# Substitutions in a minibinder against a MoaD/ThiS family protein

The target is a MoaD/ThiS family protein from Chloroflexota.

Target sequence: MKVSVEFYGQSRIISGTASIDLEIFEEPEISSNVLCRYLVEKLPALLDTVISCDTDMVLPSYMCNLNGYSFVGQNFKVSNGDTVLVIPSQSGG

Starting binder sequence: SLEAQLITMKMVRVLKKADDALAEDMSIKTKKEIVKEAKGVLKEARRIINSFAENEKAPVTKLKNVLESQVRNVERLIAELKAEQ

The predicted pose of the binder on its target:
């Protein structure tokens, strides 16, 4: 399957790229934890700055959006052709 | 709601334009146009957020909190774009 990940704000600076394309063979669907492991493998700078090594989840200082119109939490599923947007969170108001 | 989904798409679009403008050193004219668009999106988002507060039966407190968080994101990006002008 093919998945795109877009990085916004500080995560764009940390990763050094606005986006990355992943090709994951023989997988019709993966969990967000599996996606995060692929991201850290490809972009090691994300470890403990954007993605937690303890949980394989995006840190609470970010939130994820699927395809530009669906905000999701830290646990979600990703399918072929999806784009995951990593966007800074302004928690605490 | 459909209205909340549409404003989410508009805010994400503005976030993308702002990030690109900051990263790619776009023109002052382009940055001003993005600020103008972002302010319009903020006005619409605040109206939608306030409509949740008027609906005592609205069950989607998480959606309201997400929208408020993204309003603050857009406000910060506007300030950054203005600082580069």
């Amino acid at each position: 399957m093919k998945v795109s990940v877009e990085f916004y704000g500080q995560s764009r600076i940390i990763s050094g790229t606005a986006s990355i394309d992943l090709e994951i063979f023989e997988e019709p669907e993966i969990s967000s934890n599996v996606l995060c492991r692929y991201l850290v493998e490809k972009l090691p700078a994300l470890l403990d700055t954007v993605i937690s090594c303890d949980t394989d989840m995006v840190l609470p200082s970010y939130m994820c959006n699927l395809n530009g119109y669906s905000f999701v939490g830290q646990n979600f599923k990703v399918s072929n052709g999806d784009t995951v947007l990593v966007i800074p969170s302004q928690s605490g108001g | 709601s459909l209205e909340a989904q549409l404003i989410t798409m508009k805010m994400v679009r503005v976030l993308k334009k702002a990030d690109d403008a900051l990263a790619e050193d776009m023109s002052i004219k382009t940055k001003k146009e993005i600020v103008k668009e972002a302010k319009g999106v903020l006005k619409e988002a605040r109206r939608i957020i306030n409509s949740f507060a008027e609906n005592e039966k609205a069950p989607v407190t998480k959606l309201k909190n997400v929208l408020e968080s993204q309003v603050r994101n857009v406000e910060r990006l506007i300030a950054e774009l203005k600082a580069e002008q």

All structures and binding outcomes described here are computed, not measured.

Variant 1. If glutamate is introduced in place of both Leu15 and Lys16, and leucine in place of Asp19, the predicted verdict for binding is severe impairment. In the parent, here the starting binder, these helix 1 residues lie against target Ile87 and Tyr8, and Asp19 hydrogen-bonds to the backbone of target Gly9. The variant cannot be placed reliably, perhaps because glutamate suits the nonpolar surface poorly and a leucine side chain cannot hydrogen-bond.

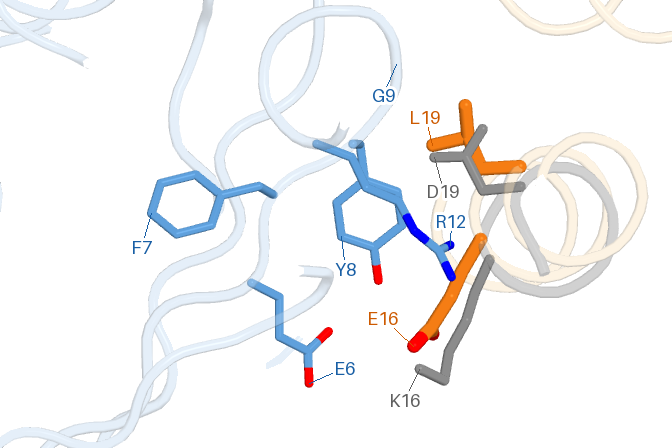
Leucine in place of Asp19 and glutamate in place of Lys16, overlaid on the parent's pose near target Glu6, Tyr8, Gly9 and Arg12, with old side chains gray, new ones orange and target residues blue. Throughout, dashed lines are the polar contacts of just the one model drawn; the description keeps to bonds found in a majority of the models.

Variant 2. With histidine in place of Met9, valine in place of Leu15 and glutamate in place of Lys16, the design is predicted to rank far below the parent as a binder. The original residues cover target Tyr69, Ile87 and Tyr8, respectively. No dependable complex emerges, possibly because shorter or more polar side chains cover this surface less well.

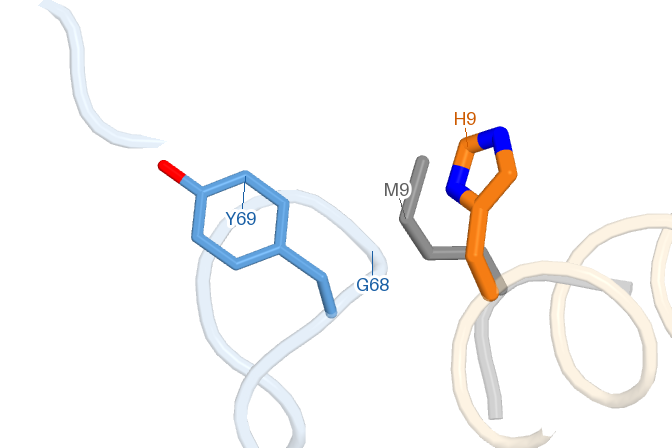
Histidine in place of Met9, overlaid on the parent's pose near target Gly68 and Tyr69.

Variant 3. If aspartate is put in place of Ala23 and histidine in place of Val66, binding is expected to be far better. Ala23 only grazes target Arg12, whereas aspartate rests against it and forms a salt bridge. In helix 3, position 66 exchanges target Phe71 for Pro88. The binder shifts, bringing its Gln5, Val12 and Asp19 against target Tyr69, Leu85 and Arg12, respectively. Its Ser69 and Asn73 lose hydrogen bonds to the target backbone, and its Gln70 leaves target Phe71. The added charge pairing plausibly helps, but neither substitution is tested alone. This variant becomes the parent.

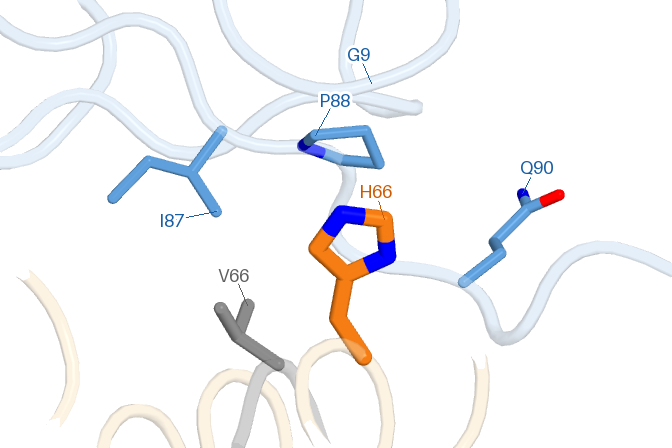
Histidine in place of Val66, with the old binder overlaid on the new pose near target Gly9, Ile87, Pro88 and Gln90.

Variant 4. If isoleucine is introduced in place of both Val12 and Val60, and leucine in place of Ala18, the computed verdict for binding is severe impairment. Ile12 keeps target Leu85 and adds Gly68 and Ile87, while binder Thr8 loses target Tyr69. Position 18 still has no lasting target contact, and position 60 still skims target Phe71. These contacts do not explain so large a drop.

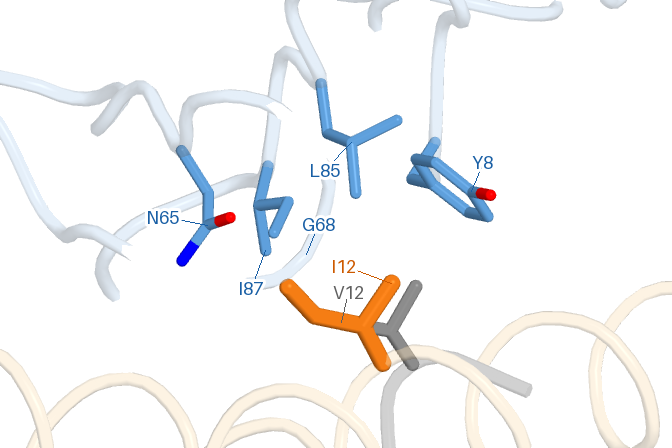
Isoleucine in place of Val12, near target Gly68, Leu85 and Ile87.

Variant 5. With leucine in place of both Gln5 and Val60, and lysine in place of Leu63, predicted binding falls far below the parent's. The parent's Gln5 meets target Tyr69, and its Leu63 sits against target Phe71 and Ile87. The variant has no reliable placement. Burying a lysine charge on that hydrophobic patch is one possible cause.

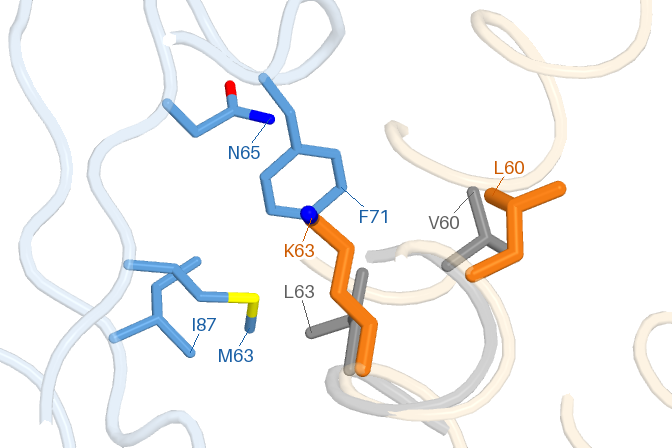
Lysine in place of Leu63 and leucine in place of Val60, overlaid on the parent's pose near target Met63, Phe71 and Ile87.

Variant 6. If glutamine is put in place of Val60 and glutamate in place of Lys62, binding is predicted to be much poorer. In the parent, Val60 brushes target Phe71 and Lys62 lies along target Met63. The variant's position is uncertain. Glutamate reverses the charge and offers methionine less hydrocarbon than lysine does, and either difference could matter.

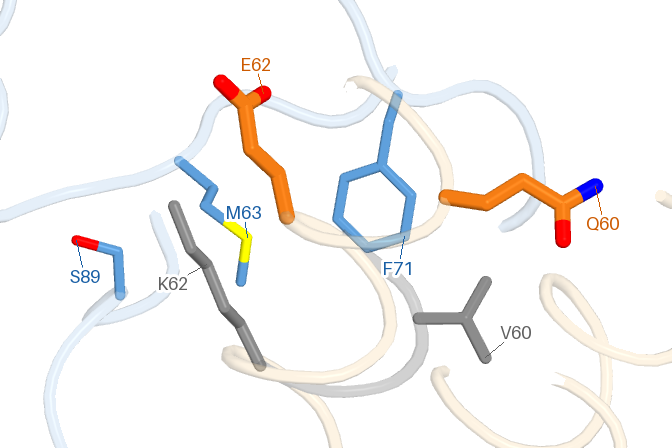
Glutamate in place of Lys62 and glutamine in place of Val60, overlaid on the parent's pose near target Met63, Phe71 and Ser89.

Variant 7. Introducing tyrosine in place of Leu15, isoleucine in place of Leu63 and aspartate in place of binder Asn65 brings a large predicted impairment of binding. Tyr15 keeps target Tyr8 and adds Ile87, but position 63 loses target Phe71 and Ile87, and position 65 its faint contact with target Ser91. The binder shifts: His66 gains target Met63 and Phe71, Val12 leaves target Leu85, and Asp19 trades its hydrogen bond to target Gly9 for a salt bridge with target Arg12. The new contacts apparently do not make up for those lost.

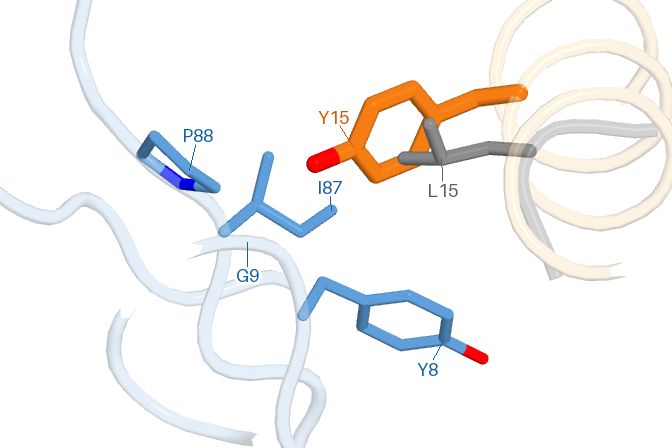
Tyrosine in place of Leu15, near target Tyr8, Gly9, Ile87 and Pro88.

Variant 8. With asparagine in place of both Lys16 and His66, and methionine in place of Gln70, the design is expected to rank far below the parent as a binder. The parent's Lys16 and His66 rest against target Tyr8 and Pro88, while Gln70 hardly reaches target Gly9. No convincing complex is found; asparagine may be too small and polar to cover those rings.

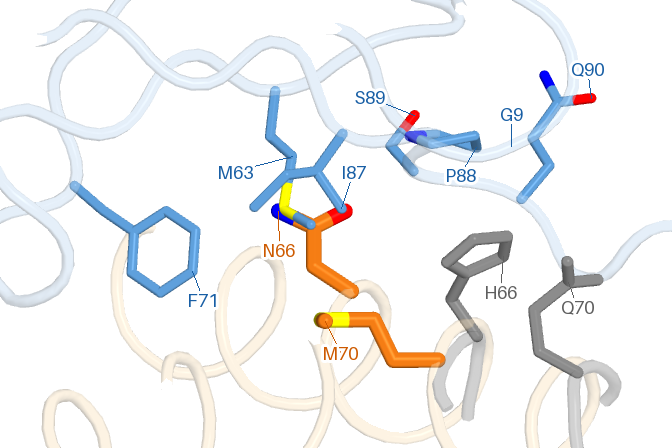
Asparagine in place of His66 and methionine in place of Gln70, overlaid on the parent's pose near target Gly9, Ile87 and Pro88.

Variant 9. If tyrosine is put in place of Asp20, asparagine in place of Pro59 and phenylalanine in place of Lys62, modelled binding is much poorer. The parent's Asp20 forms a salt bridge with target Arg12, while Pro59 and Lys62 meet target Phe71 and Met63. Tyrosine cannot supply that negative charge, but without a trustworthy structure the cause remains open.

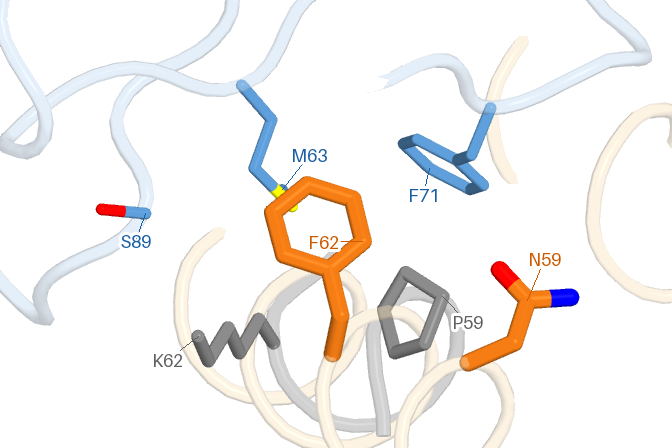
Phenylalanine in place of Lys62 and asparagine in place of Pro59, overlaid on the parent's pose near target Met63, Phe71 and Ser89.

Variant 10. If isoleucine is introduced in place of Val12, proline in place of Ala53 and serine in place of Thr61, the predicted verdict for binding is severe impairment. Of the original residues, only Val12 steadily touches the target, at Leu85. The variant cannot be positioned with confidence. Proline might distort the loop before helix 3, although the contacts offer no explanation.

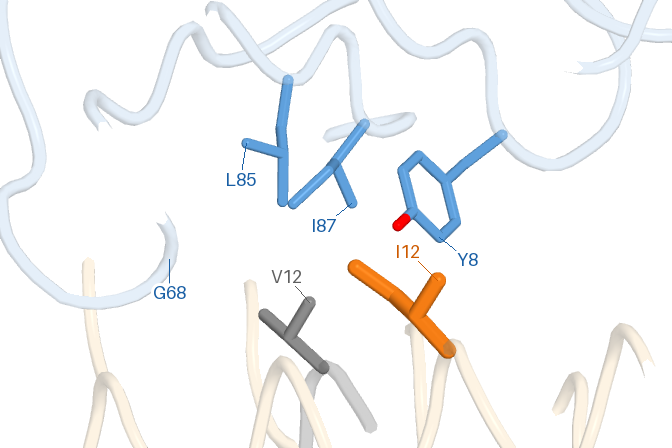
Isoleucine in place of Val12, overlaid on the parent's pose near target Tyr8, Gly68, Leu85 and Ile87.

Variant 11. With glutamate in place of Gln5, isoleucine in place of Val12 and serine in place of Ala53, the design is predicted to rank above the parent as a binder. Position 5 stays against target Tyr69, and position 53 still lacks a steady target contact. Isoleucine's extra carbon extends the contact from target Leu85 to Gly68 and Ile87, plausibly filling this surface better. Its effect is not isolated, but the losses in variants 4 and 10 now seem to depend on the accompanying substitutions. This variant becomes the parent.

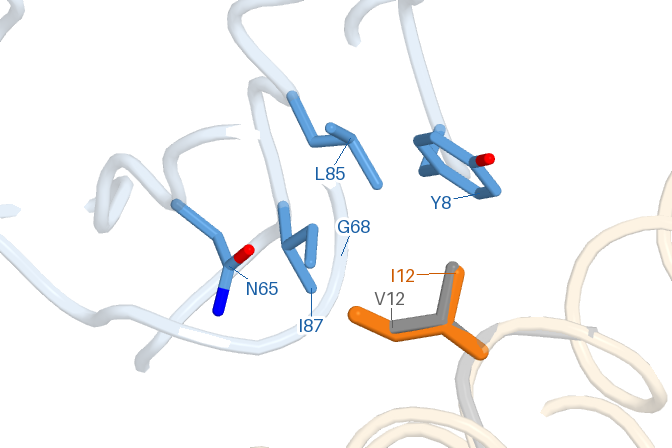
Isoleucine in place of Val12, near target Tyr8, Asn65, Gly68, Leu85 and Ile87.

Variant 12. If glutamine is put in place of Leu15, asparagine in place of Asp20 and aspartate in place of Glu24, binding is expected to be much poorer. In the parent, Leu15 lies against target Tyr8, and Asp20 pairs with target Arg12, which Glu24 only brushes. The variant's placement is unreliable, perhaps because the amides remove both a hydrophobic contact and a charge pair.

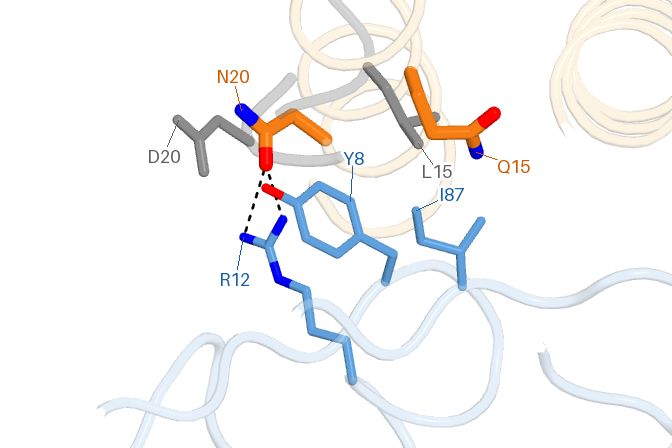
Glutamine in place of Leu15 and asparagine in place of Asp20, near target Tyr8, Arg12 and Ile87.

Variant 13. Introducing phenylalanine in place of Ile12, leucine in place of Asp20 and asparagine in place of Arg72 brings a predicted impairment of binding. Phe12 additionally reaches target Tyr8 and Asn65, and binder Asp19, Val60 and His66 also gain contacts. However, position 20 loses its salt bridge to target Arg12, and binder Leu63 loses target Ile87. Position 72 has no steady contact either way. The lost charge pair may outweigh the broader packing.

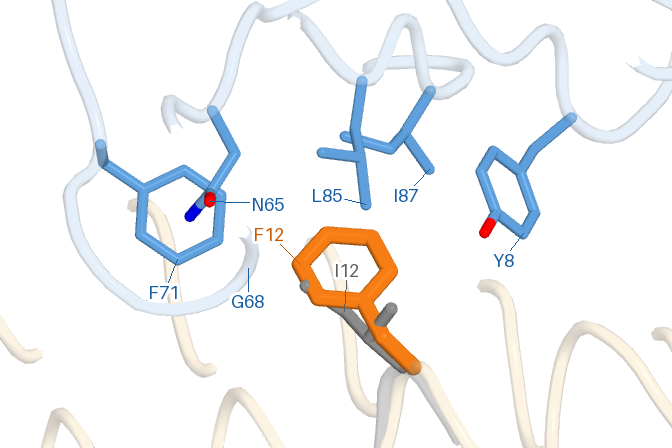
Phenylalanine in place of Ile12, near target Tyr8, Asn65, Gly68, Leu85 and Ile87.

Variant 14. With valine in place of Lys16, glutamate in place of Asp19 and leucine in place of Asp20, computed binding falls far below the parent's. The parent's Lys16 and Asp20 form salt bridges with target Glu6 and Arg12, which nonpolar residues cannot do. Glutamate may also be too long to keep Asp19's hydrogen bond to target Gly9, though the modelled complex is too uncertain to tell.

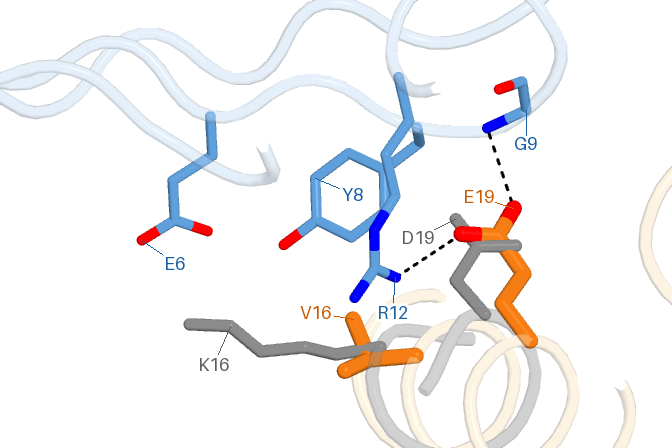
Glutamate in place of Asp19 and valine in place of Lys16, near target Glu6, Tyr8, Gly9 and Arg12.

Variant 15. If threonine is put in place of Val60 and valine in place of Thr61, binding is predicted to be much poorer. The parent's Val60 only skims target Phe71, and Thr61 has no steady contact, yet the variant finds no reliable placement. The contacts do not explain this; swapping polar and nonpolar neighbours might disturb how helix 3 sits within the binder.

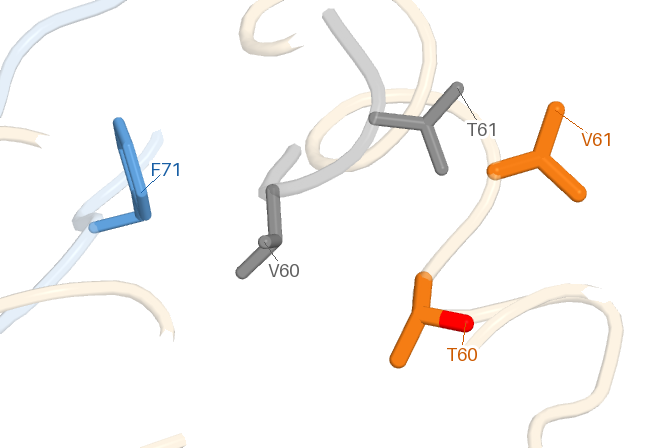
Threonine in place of Val60 and valine in place of Thr61, overlaid on the parent's pose near target Phe71.

Variant 16. If aspartate is introduced in place of both Glu5 and Glu68, the predicted verdict for binding is essentially no change. Asp5 still reaches target Tyr69, and position 68 remains without a steady contact. Both sites appear to tolerate a shorter acid. The parent is retained.

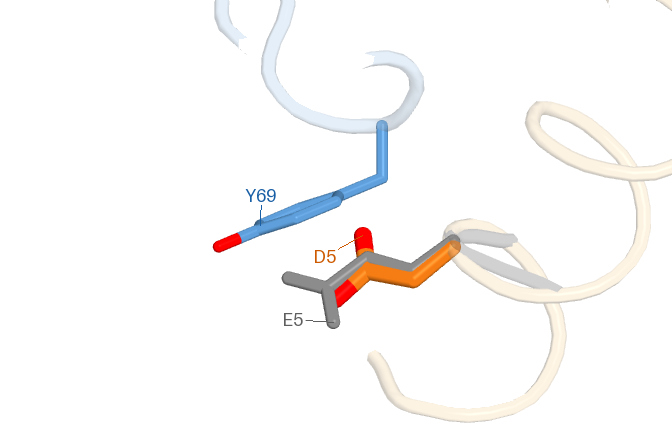
Aspartate in place of Glu5, near target Tyr69.

Variant 17. With glycine in place of Asp23, arginine in place of Lys62 and valine in place of Leu63, the design is expected to rank far below the parent as a binder. Gly23 gives up the salt bridge to target Arg12. Arg62 keeps target Met63 but loses Ser89, and Val63 keeps target Phe71 while exchanging Ile87 for Met63. Lost charge pairing and glycine's low helix propensity could both contribute.

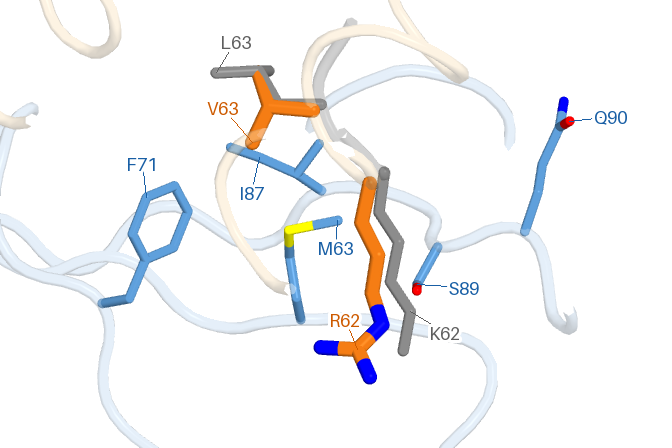
Arginine in place of Lys62 and valine in place of Leu63, near target Met63, Phe71, Ile87 and Ser89.

Variant 18. If isoleucine is put in place of Lys62 and alanine in place of Leu63, modelled binding is poorer. Ile62 preserves the contacts with target Met63 and Ser89. Ala63 only grazes target Met63 and Phe71, whereas leucine covers Phe71 and Ile87, so lost hydrophobic bulk at this position seems the likelier cause.

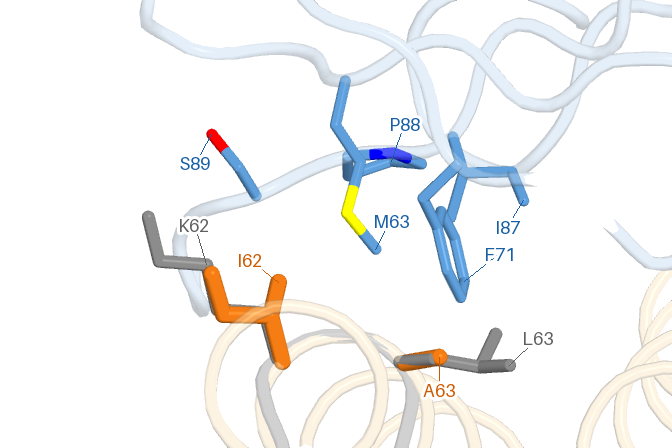
Isoleucine in place of Lys62 and alanine in place of Leu63, near target Met63, Phe71, Ile87 and Ser89.

Variant 19. Introducing serine in place of Ala4, lysine in place of Arg13 and alanine in place of Gly40 leaves predicted binding about unchanged. None of these positions steadily contacts the target before or after, which may be why these modest substitutions are tolerated. The parent is retained.

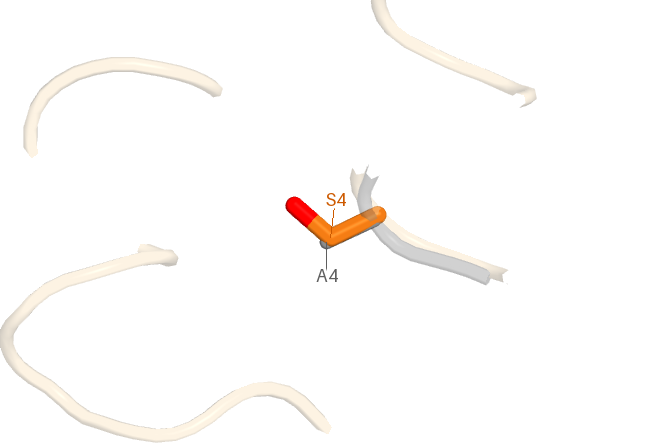
Serine in place of Ala4, with no target residue close enough to draw.

The best design overall is variant 11, which has a confidently modelled interface and is predicted to bind far better than the starting binder. It carries glutamate in place of Gln5, isoleucine in place of Val12, aspartate in place of Ala23, serine in place of Ala53 and histidine in place of Val66.

Final binder sequence: SLEAELITMKMIRVLKKADDALDEDMSIKTKKEIVKEAKGVLKEARRIINSFSENEKAPVTKLKNHLESQVRNVERLIAELKAEQ

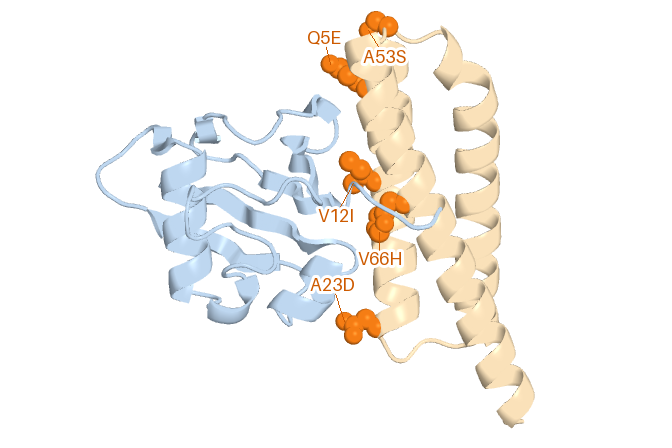
The final complex, with the target pale blue, the binder pale orange and side chains that differ from the start as orange spheres.

The predictions favor a binder that covers the target's nonpolar strand residues and pairs with the charges beside them, although every preference is inferred from combined substitutions. On helix 1, this means Ile12 against target Gly68, Leu85 and Ile87, Leu15 against target Tyr8, and Thr8, Met9 and either acid at position 5 against target Tyr69. Binder Lys16 pairs with target Glu6, Asp19 hydrogen-bonds to the backbone of target Gly9, and Asp20 and Asp23 pair with target Arg12. On helix 3, the favored arrangement puts Pro59 against target Phe71, Lys62 along target Met63 and Ser89, Leu63 across target Phe71 and Ile87, and the His66 ring against target Pro88.

The predictions disfavor designs that remove the acids facing target Arg12, replace binder Lys16, or exchange binder Leu15 or Leu63 for polar, smaller or differently shaped residues. They also suggest caution at binder Val60 and Thr61, despite how little these residues touch the target.